Mutating an antibody against a Spirochaetota glutaredoxin family protein

The target was a glutaredoxin family protein from unclassified Spirochaetota, possibly one domain of it: MDDINFVKEEGTINRGEIVVFALSTCAFCKKALKFLRENSITFSYVYVDEYDPERKSEIKLNLKEKYNKDIGFPFLILNGTKIIVGFTEDEYKKNFLEG

The starting antibody Fv, numbered sequentially along each chain: VH: QVQLQQSGPELVRPGVSVKISCKGSGYTFKYKQMHWVKQSHAESLEWIGVILPYDGETNYNQKFKDKATMTVDISSSTAYLELARLTSEDSAIYYCARTNGIIDRLDYWGQGTLVTVSS VL: DIVMTQTPKFLLVSAGDKVTITCKASQSVLNFLTWYQQKPGQSPKLLIYYAKKRHTGVPDRFTGSGYGTDFTFTISTVQAEDLAVYFCQQDLRKPYTFGGGTKVEIK

Predicted complex (target, then binder):
């Protein structure tokens, strides 16, 4: 995880430290990133499938073991503690748009 | 410049409680995890637990679950550690420390608060 | 709880010597292993994280290595200001346990 090149997307709204692990071919990942982007929320992301297969497997193992969660994408980490696996508009609204 | 400023030393009798403070400055307090660590002597560090100020969620080392209570006050950017029913075994230096990034590595530490329990 | 066994407990060395400290975990912690330095009268300071990555501003003489259960921390050419207690800590599984520390003294 220390060699991962996250892409930071600056928005006008800061809802915490948001990091998203995604796959470039994943429709739900595209929807999650689009949701954050369209709502002007600051976040960082990485496409795990842009790494070679061995490194991708290592990243997935680190995420699963560190957070005690079955791996799924998008894998969103909020403030280093809360994990949101997958995408639903309702869950993202609750976490990032509720005032 | 990130700073964690802790309250001063405490000299207390057995059986009372003490509440230690840790004020964070130079960063956005509510978004970074705050950890507490006990140092009983030069070669004994123990992790007490972690609190996320954003929602008040805590995770305690089971050893300290009936001893320690972590809270935060976001408006004052201050974390608190309350130690209950003190005994001589609770005499130690207590540190607050925050994480950097998505891993629980502790990049900034408070100066420590000495708690001395004497009869 | 994951037990971190740190050796040696004490080193007396001359300036310019190589220092090697070992940390063994009772079960695999992958690369979630951190090294701290605590100088006399000071708080611990982060040196190495992810087993081998130097924190910002940490001199090149400090290095870490290992994966799984066996980890090594090295000071390639020890300086007088390196007099401290060094701790490893695993941060894979809560509670995040520390090693017992290694006191390094300079003759």
């Amino acid at each position: 995880m220390d060699d991962i090149n996250f892409v930071k997307e600056e928005g006008t709204i800061n809802r915490g430290e948001i990091v998203v692990f995604a796959l470039s071919t994943c429709a739900f990942c595209k929807k999650a990133l689009k949701f954050l982007r369209e709502n002007s929320i600051t976040f960082s992301y990485v496409y795990v499938d842009e790494y070679d297969p061995e490194r991708k497997s290592e990243i997935k193992l680190n995420l699963k073991e560190k957070y005690n969660k079955d791996i799924g994408f998008p894998f969103l980490i909020l403030n280093g503690t809360k994990i949101i696996v997958g995408f639903t508009e309702d869950e993202y609204k609750k976490n990032f748009l509720e005032g | 410049q990130v700073q964690l400023q802790q309250s001063g030393p405490e000299l207390v009798r057995p059986g009372v409680s003490v509440k230690i403070s840790c004020k964070g400055s130079g960063y956005t307090f509510k978004y970074k995890q705050m950890h507490w660590v006990k140092q009983s002597h030069a070669e004994s560090l123990e992790w007490i637990g972690v609190i996320l100020p954003y929602d008040g969620e805590t995770n305690y080392n089971q050893k300290f679950k009936d001893k320690a209570t972590m809270t935060v006050d976001i408006s004052s950017s201050t974390a608190y550690l309350e130690l209950a029913r003190l005994t001589s075994e609770d005499s130690a230096i207590y540190y607050c420390a925050r994480t950097n990034g998505i891993i629980d590595r502790l990049d900034y530490w408070g100066q420590g608060t000495l708690v001395t329990v004497s009869s | 709880d994951i037990v971190m066994t740190q050796t040696p407990k004490f080193l007396l060395v001359s300036a310019g010597d190589k220092v090697t400290i070992t940390c063994k975990a009772s079960q695999s912690v992958l690369n979630f292993l951190t090294w701290y330095q605590q100088k006399p009268g000071q708080s611990p300071k982060l040196l190495i994280y992810y087993a081998k990555k130097r924190h910002t501003g940490v001199p090149d003489r400090f290095t870490g290595s290992g994966y799984g259960t066996d980890f090594t921390f090295t000071i390639s050419t020890v300086q007088a200001e390196d007099l401290a207690v060094y701790f490893c800590q695993q941060d894979l599984r809560k509670p995040y346990t520390f090693g017992g520390g290694t006191k390094v003294e300079i003759k």

Every structure and effect described here comes from a computed prediction, not a measurement.

1. The first candidate changed heavy Tyr31 to Gln and light Tyr50 to Lys. The heavy tyrosine had rested against target Asn14, Arg15 and Gly16, and the light one against target Met1 and Asp2. The pair ranked far lower than the start and could not be placed reliably on the target. Flexible polar chains may be poor substitutes for broad rings, though either mutation could have been responsible.

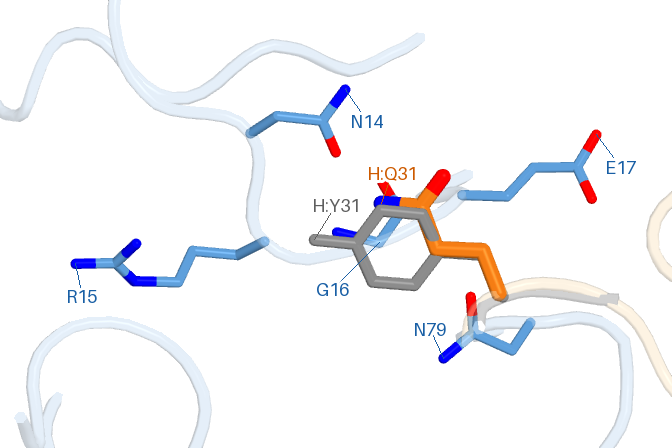
Heavy Tyr31 to Gln, laid onto the earlier pose near target Asn14, Arg15 and Gly16, with the old side chain gray, the new one orange and target residues blue. Each close-up shows one of several predicted models, with close polar atoms joined by dashes; the text goes by what most predictions agree on, which may be fewer bonds.

2. Heavy Ile102 to Asp was paired with light Tyr96 to Ser. The isoleucine had nestled among target Met1, Val19, Phe21 and Ile77, with a backbone hydrogen bond to target Tyr67, while the tyrosine hydrogen-bonded to target Lys66. Predicted binding weakened sharply, and no dependable pose emerged. Burying a charge among greasy side chains is usually costly, and serine was probably too short to reach the lysine.

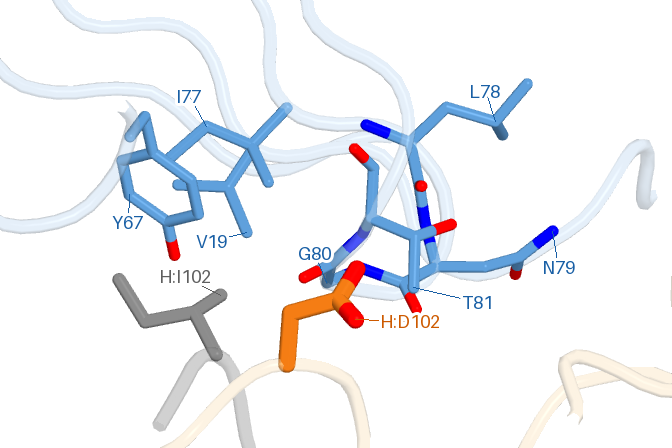
Heavy Ile102 to Asp, laid onto the earlier pose near target Val19, Tyr67 and Ile77.

3. Next came heavy Thr99 to Ala and light Asp91 to Asn. The threonine had no steady contact, and the aspartate hydrogen-bonded through its backbone to target Lys66. This candidate ranked higher and became the best design so far, so both mutations were carried forward. Light Asn91 kept the backbone bond and heavy Ala99 still made no steady contact, but their neighbors shifted. Heavy Ile103 and Arg105 engaged target Asp2, the latter through a salt bridge, and light Tyr50 traded Asp2 for a hydrogen bond to the backbone of target Met1. The benefit may have been indirect, through how the loops settled.

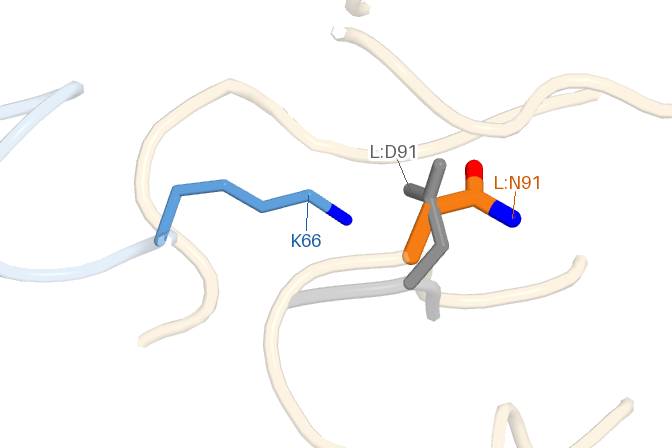
Light Asp91 to Asn beside target Lys66.

4. This candidate took light Leu30 to Ile, light Tyr50 to Trp and light Arg93 to Gln. The leucine had leaned on target Leu61 and Glu65, the tyrosine had hydrogen-bonded to target Asn62 and the Met1 backbone, and the arginine had formed a salt bridge with Glu65. It ranked far below the best design so far, with its placement uncertain. Tryptophan lacks the hydroxyl and glutamine the charge, so several polar links may have failed together.

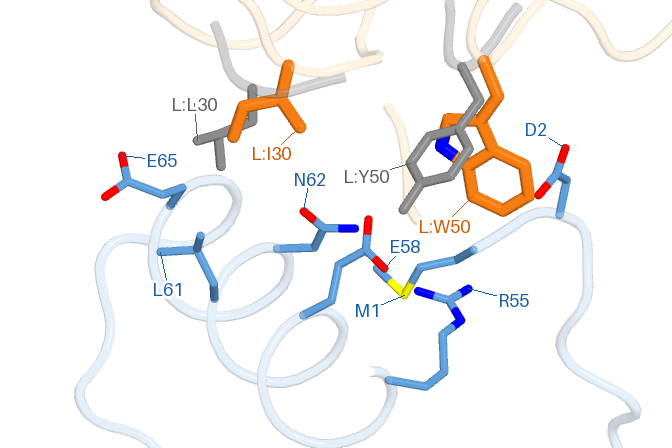
Light Tyr50 to Trp and light Leu30 to Ile near target Met1, Leu61, Asn62 and Glu65.

5. Heavy Tyr31 to Arg, light Leu30 to Ile and light Asn91 to Phe were tried together. The old residues had touched, respectively, target Asn14 and Gly16, Leu61 and Glu65, and Lys66. The combination was predicted to weaken binding greatly and gave no trustworthy pose. Phenylalanine might have crowded the area around target Lys66, or arginine might have been unwelcome near target Arg15, but the mutations could not be separated.

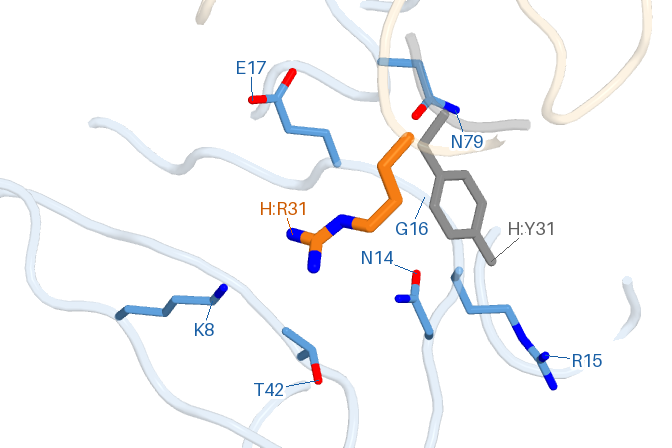
Heavy Tyr31 to Arg near target Asn14, Arg15, Gly16 and Glu17.

6. Here the mutations were light Asn31 to Thr, light Tyr50 to Asp and light Leu92 to Gly. The asparagine had hydrogen-bonded to target Glu58 and Asn62, the tyrosine had joined target Met1 and Asn62, and the leucine had covered target Glu65 and Lys66. The ranking fell steeply, and the binder's position became unclear. Glycine gave up a whole side chain, and aspartate probably met repulsion from target Asp2 and Glu58.

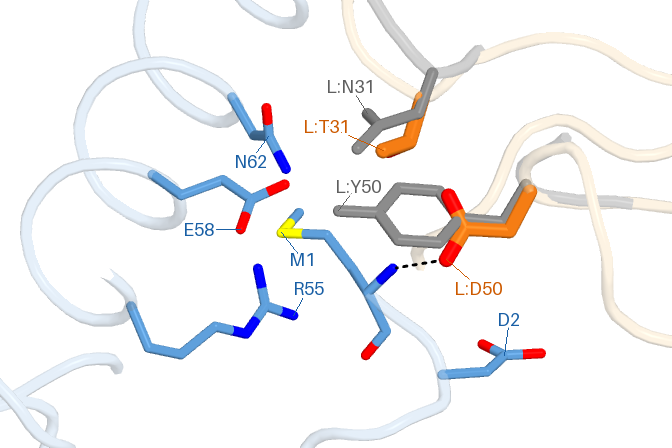
Light Tyr50 to Asp and light Asn31 to Thr near target Met1, Asp2, Glu58 and Asn62.

7. Heavy Tyr31 to His accompanied heavy Ile102 to Tyr. The tyrosine had lain along target Asn14 and Gly16, and the isoleucine among target Met1, Phe6, Phe21 and Ile77. This candidate ranked lower. Heavy His31 kept much the same partners, whereas heavy Tyr102 retained only Phe6 and the backbone bond to target Tyr67. Light Phe32 also lost target Met1. The contacts suggested that a long, flat ring fitted this hydrophobic patch less well than a compact, branched chain.

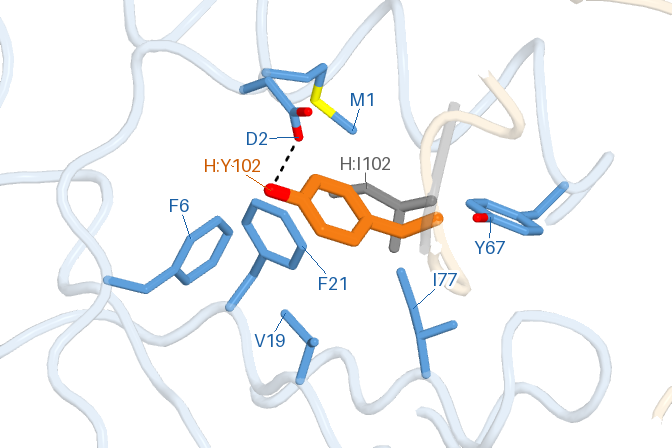
Heavy Ile102 to Tyr among target Met1, Phe6, Phe21, Tyr67 and Ile77.

8. The next candidate combined heavy Tyr31 to Phe, heavy Leu52 to Val and heavy Tyr54 to Asp. Heavy Tyr31 had touched target Asn14 and Gly16, bonding to the Asn14 backbone. The leucine had contacted target Asn79 and Thr81, and heavy Tyr54 had only grazed target Arg15 and Asn79. These mutations were predicted to strengthen binding, and all were kept in the new best design so far. Heavy Phe31 gave up the hydrogen bond but spread across Asn14, Arg15, Gly16 and Asn79. Heavy Val52 held Thr81, joined by heavy Gln33, while heavy Asp54 stayed peripheral. The smaller neighbors may have let the ring settle more closely, though no mutation could be credited alone.

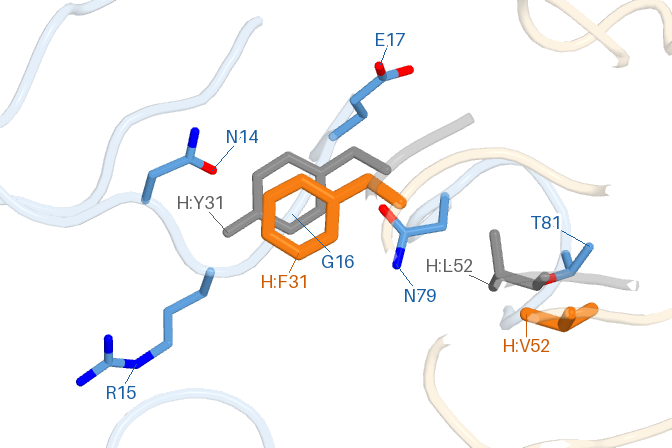
Heavy Tyr31 to Phe and heavy Leu52 to Val near target Asn14, Arg15, Gly16, Asn79 and Thr81.

9. Light Lys53 to Asn came with light Tyr96 to Trp. The lysine had formed a salt bridge with target Asp3, and the tyrosine a hydrogen bond with target Lys66. The pair ranked lower. Light Asn53 merely brushed target Asp2 and light Trp96 hardly reached Lys66, while the hold on target Met1 loosened in both chains. Losing either the charge or the hydroxyl could have explained the drop.

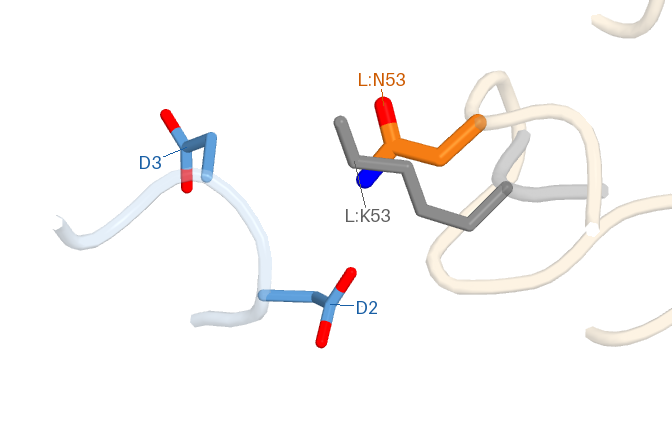
Light Lys53 to Asn beside target Asp2 and Asp3.

10. Light Lys53 to Asn was then paired with light Asn31 to Lys, replacing the salt bridge partner of target Asp3 and the hydrogen bond partner of target Glu58 and Asn62. The ranking was essentially unchanged, and neither mutation was kept. Light Lys31 formed a salt bridge with Glu58, while light Asn53 had only faint contacts. Either the new bridge offset the lost one, or neither mattered much.

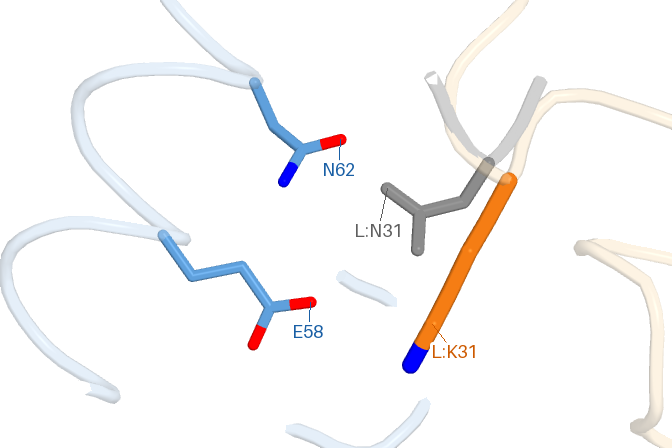
Light Asn31 to Lys beside target Glu58 and Asn62.

11. Heavy Thr28 to Asp joined light Lys53 to Asn and light Tyr96 to Trp. The threonine had no steady partner, and the other two had held target Asp3 and Lys66. Predicted binding weakened. Heavy Asp28 only skimmed target Asn14, and light Asn53 hydrogen-bonded to target Asp2, but light Trp96 again failed to bond with Lys66. The new contacts apparently did not cover the losses.

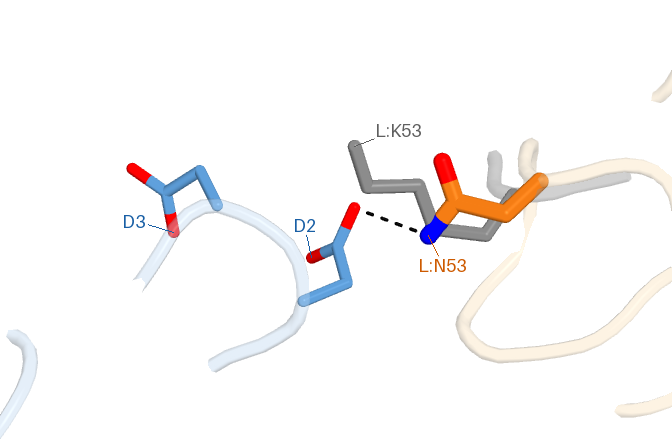
Light Lys53 to Asn with target Asp2 and Asp3.

12. This candidate changed heavy Asn100 to Gln, again with light Lys53 to Asn and light Tyr96 to Trp. The heavy asparagine had made no lasting contact, unlike the light residues at target Asp3 and Lys66. It too ranked lower. Heavy Gln100 found no partner, light Asn53 bonded to target Asp2, and light Trp96 stayed at the fringe of Lys66. The shared light chain pair was the likely cause.

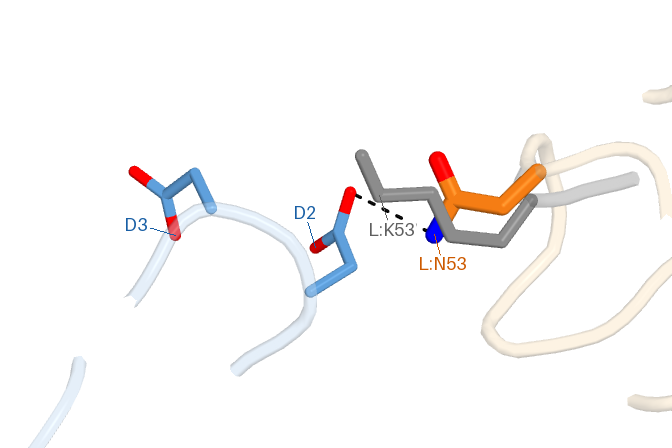
Light Lys53 to Asn next to target Asp2 and Asp3.

13. Heavy Asn100 to Gln was next combined with light Asn31 to Lys and light Lys53 to Asn. Only the light residues had steady contacts, with target Glu58 and Asn62 and with target Asp3. Predicted binding held level, and the best design so far stayed in place. Light Lys31 again bridged to Glu58, light Asn53 rested on target Asp2, and heavy Gln100 remained uninvolved. Light Asn53 had now ranked lower only alongside light Trp96, which pointed to the tryptophan, unless light Lys31 was compensating.

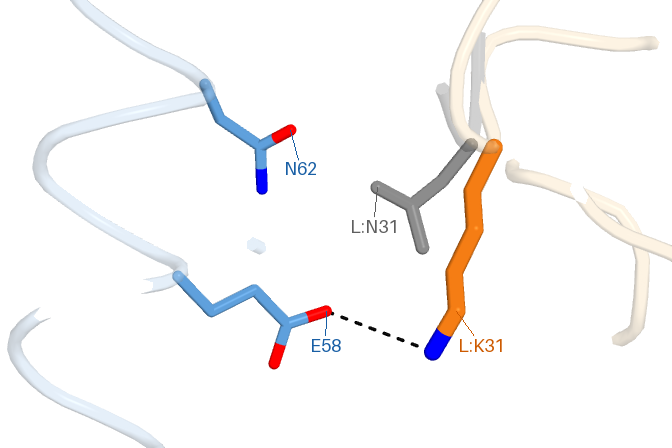
Light Asn31 to Lys with target Glu58 and Asn62.

14. Heavy Phe31 to Met, heavy Asp104 to Gln and light Asn31 to Gly went in together. The ring had covered target Asn14 through Gly16 and Asn79, the aspartate had formed a salt bridge with target Lys66, and the asparagine had bonded to target Glu58 and Asn62. The candidate ranked lower. Heavy Met31 touched Asn14, Gly16 and target Glu17, heavy Gln104 scarcely met Lys66, and light Gly31 had no steady contact. Heavy Lys32 also lost its salt bridge to Glu17, so the cost may have been spread across several sites.

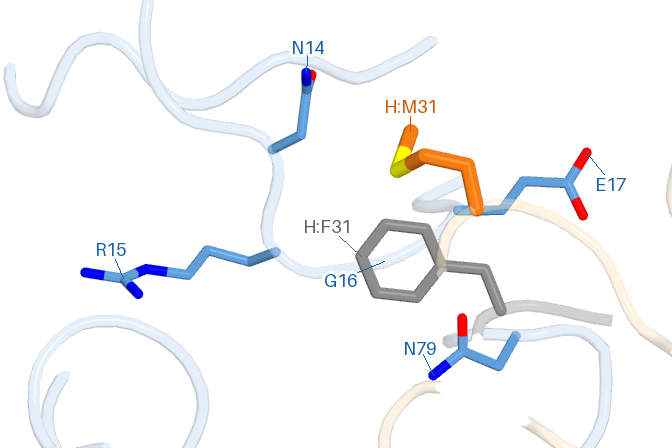
Heavy Phe31 to Met near target Asn14, Arg15, Gly16, Glu17 and Asn79.

15. Heavy Gly101 to Leu was tried with light Tyr49 to Ser. The glycine had lightly touched target Gly80, and the tyrosine, a framework residue, had lain against target Asp2. The pair was predicted to weaken binding. Heavy Leu101 reached target Glu17 and light Ser49 hydrogen-bonded to Asp2, so the contacts did not readily explain the result. The loop may have needed glycine's flexibility, or the ring may have offered more than the new bond.

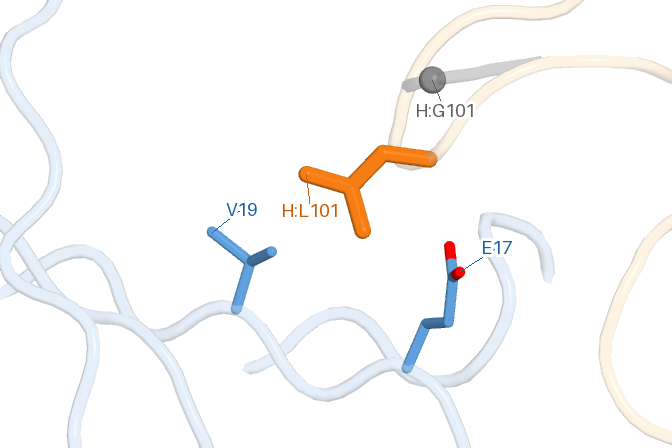
Heavy Gly101 to Leu near target Glu17 and Val19.

16. Heavy Phe31 to Gly and heavy Asp104 to Asn replaced the ring over target Asn14 through Gly16 and the charge facing target Lys66. This candidate ranked far lower. Heavy Gly31 barely reached target Gly16 and Glu17, and heavy Asn104 made a hydrogen bond to Lys66 in place of the salt bridge. Heavy Lys32 lost Glu17, and heavy Gln33 slid from target Gly80 and Thr81 to Asn79. The drop exceeded that of the candidate with methionine at heavy 31, suggesting that bulk mattered there, although the accompanying mutations differed.

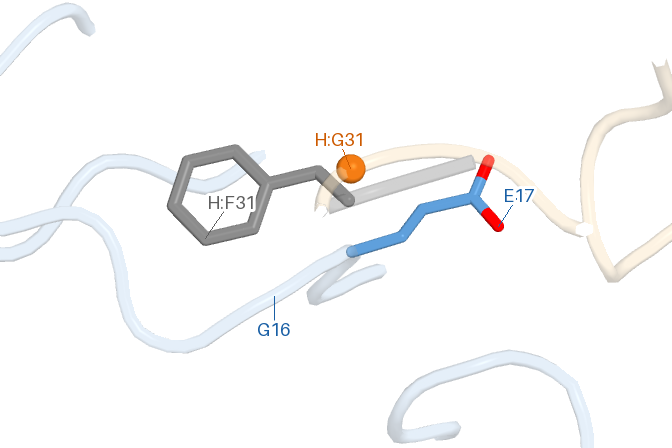
Heavy Phe31 to Gly near target Gly16 and Glu17, with the old binder laid onto the new pose.

17. Heavy Ile102 to Thr was paired with light Leu30 to Pro. The isoleucine had sat against target Met1, Phe21 and Ile77, and the leucine against target Leu61 and Glu65. A large loss of binding was predicted, with no credible pose. Threonine is branched like isoleucine but smaller and polar, so it probably suited the greasy patch poorly, and proline may have distorted the light chain loop.

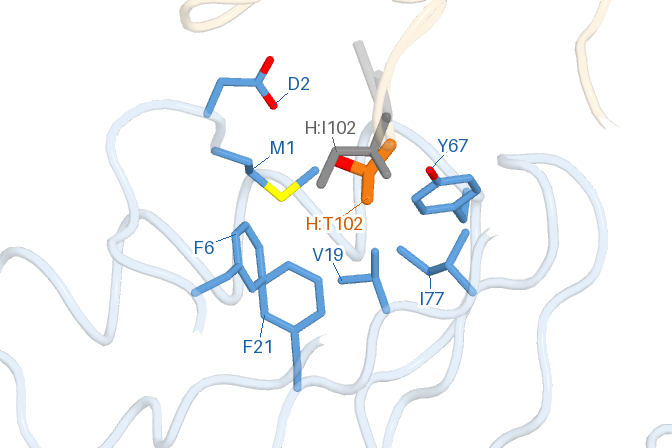
Heavy Ile102 to Thr among target Met1, Val19, Phe21, Tyr67 and Ile77.

The best design overall was candidate 8, carrying heavy Tyr31 to Phe, Leu52 to Val, Tyr54 to Asp and Thr99 to Ala, plus light Asp91 to Asn. It ranked far higher than the start, with moderate confidence in its predicted interface.

Its sequence was: VH: QVQLQQSGPELVRPGVSVKISCKGSGYTFKFKQMHWVKQSHAESLEWIGVIVPDDGETNYNQKFKDKATMTVDISSSTAYLELARLTSEDSAIYYCARANGIIDRLDYWGQGTLVTVSS VL: DIVMTQTPKFLLVSAGDKVTITCKASQSVLNFLTWYQQKPGQSPKLLIYYAKKRHTGVPDRFTGSGYGTDFTFTISTVQAEDLAVYFCQQNLRKPYTFGGGTKVEIK

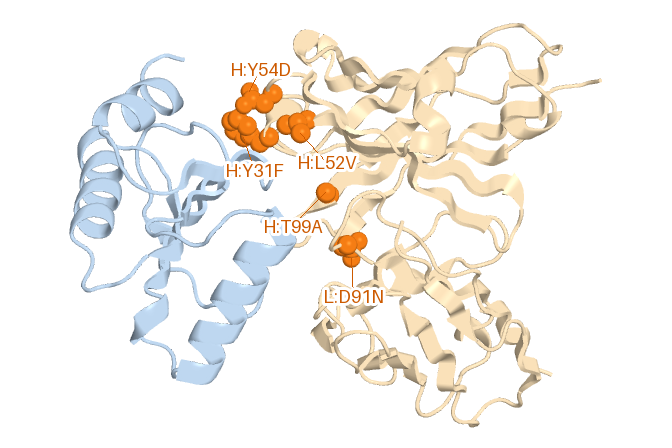
The final complex, with the target pale blue, the binder pale orange and the side chains that differ from the start as orange spheres.

What did this target want from a binder? Since mutations always came in groups, the preferences at single positions were inferences. The predictions favored a branched hydrophobic side chain, isoleucine, at heavy 102 against target Met1, Phe21 and Ile77. They also favored an aromatic ring at heavy 31 over target Asn14 through Gly16, with phenylalanine there and smaller residues at heavy 52 and 54 in the best design.

Around target Lys66, the favored arrangement was a negative charge at heavy 104, a tyrosine hydroxyl at light 96 and a backbone bond from light Asn91, with light Phe32 and Leu92 alongside. Light Tyr50 linked target Met1 and Asn62, and light Leu30 covered target Leu61 and Glu65. Positive side chains met the target's acids: heavy Lys32 at Glu17, heavy Arg105 at Asp2 and light Arg93 at Glu65. There was some latitude at heavy 100, and at light 31 and 53 when lysine and asparagine came in together.

The predictions disfavored candidates that put polar or oversized residues at heavy 102, stripped the ring from heavy 31, neutralized heavy Asp104, or replaced light Leu30, Tyr50 or Tyr96. What they favored was modest adjustment that left the hydrophobic contacts and the partners of target Lys66 intact.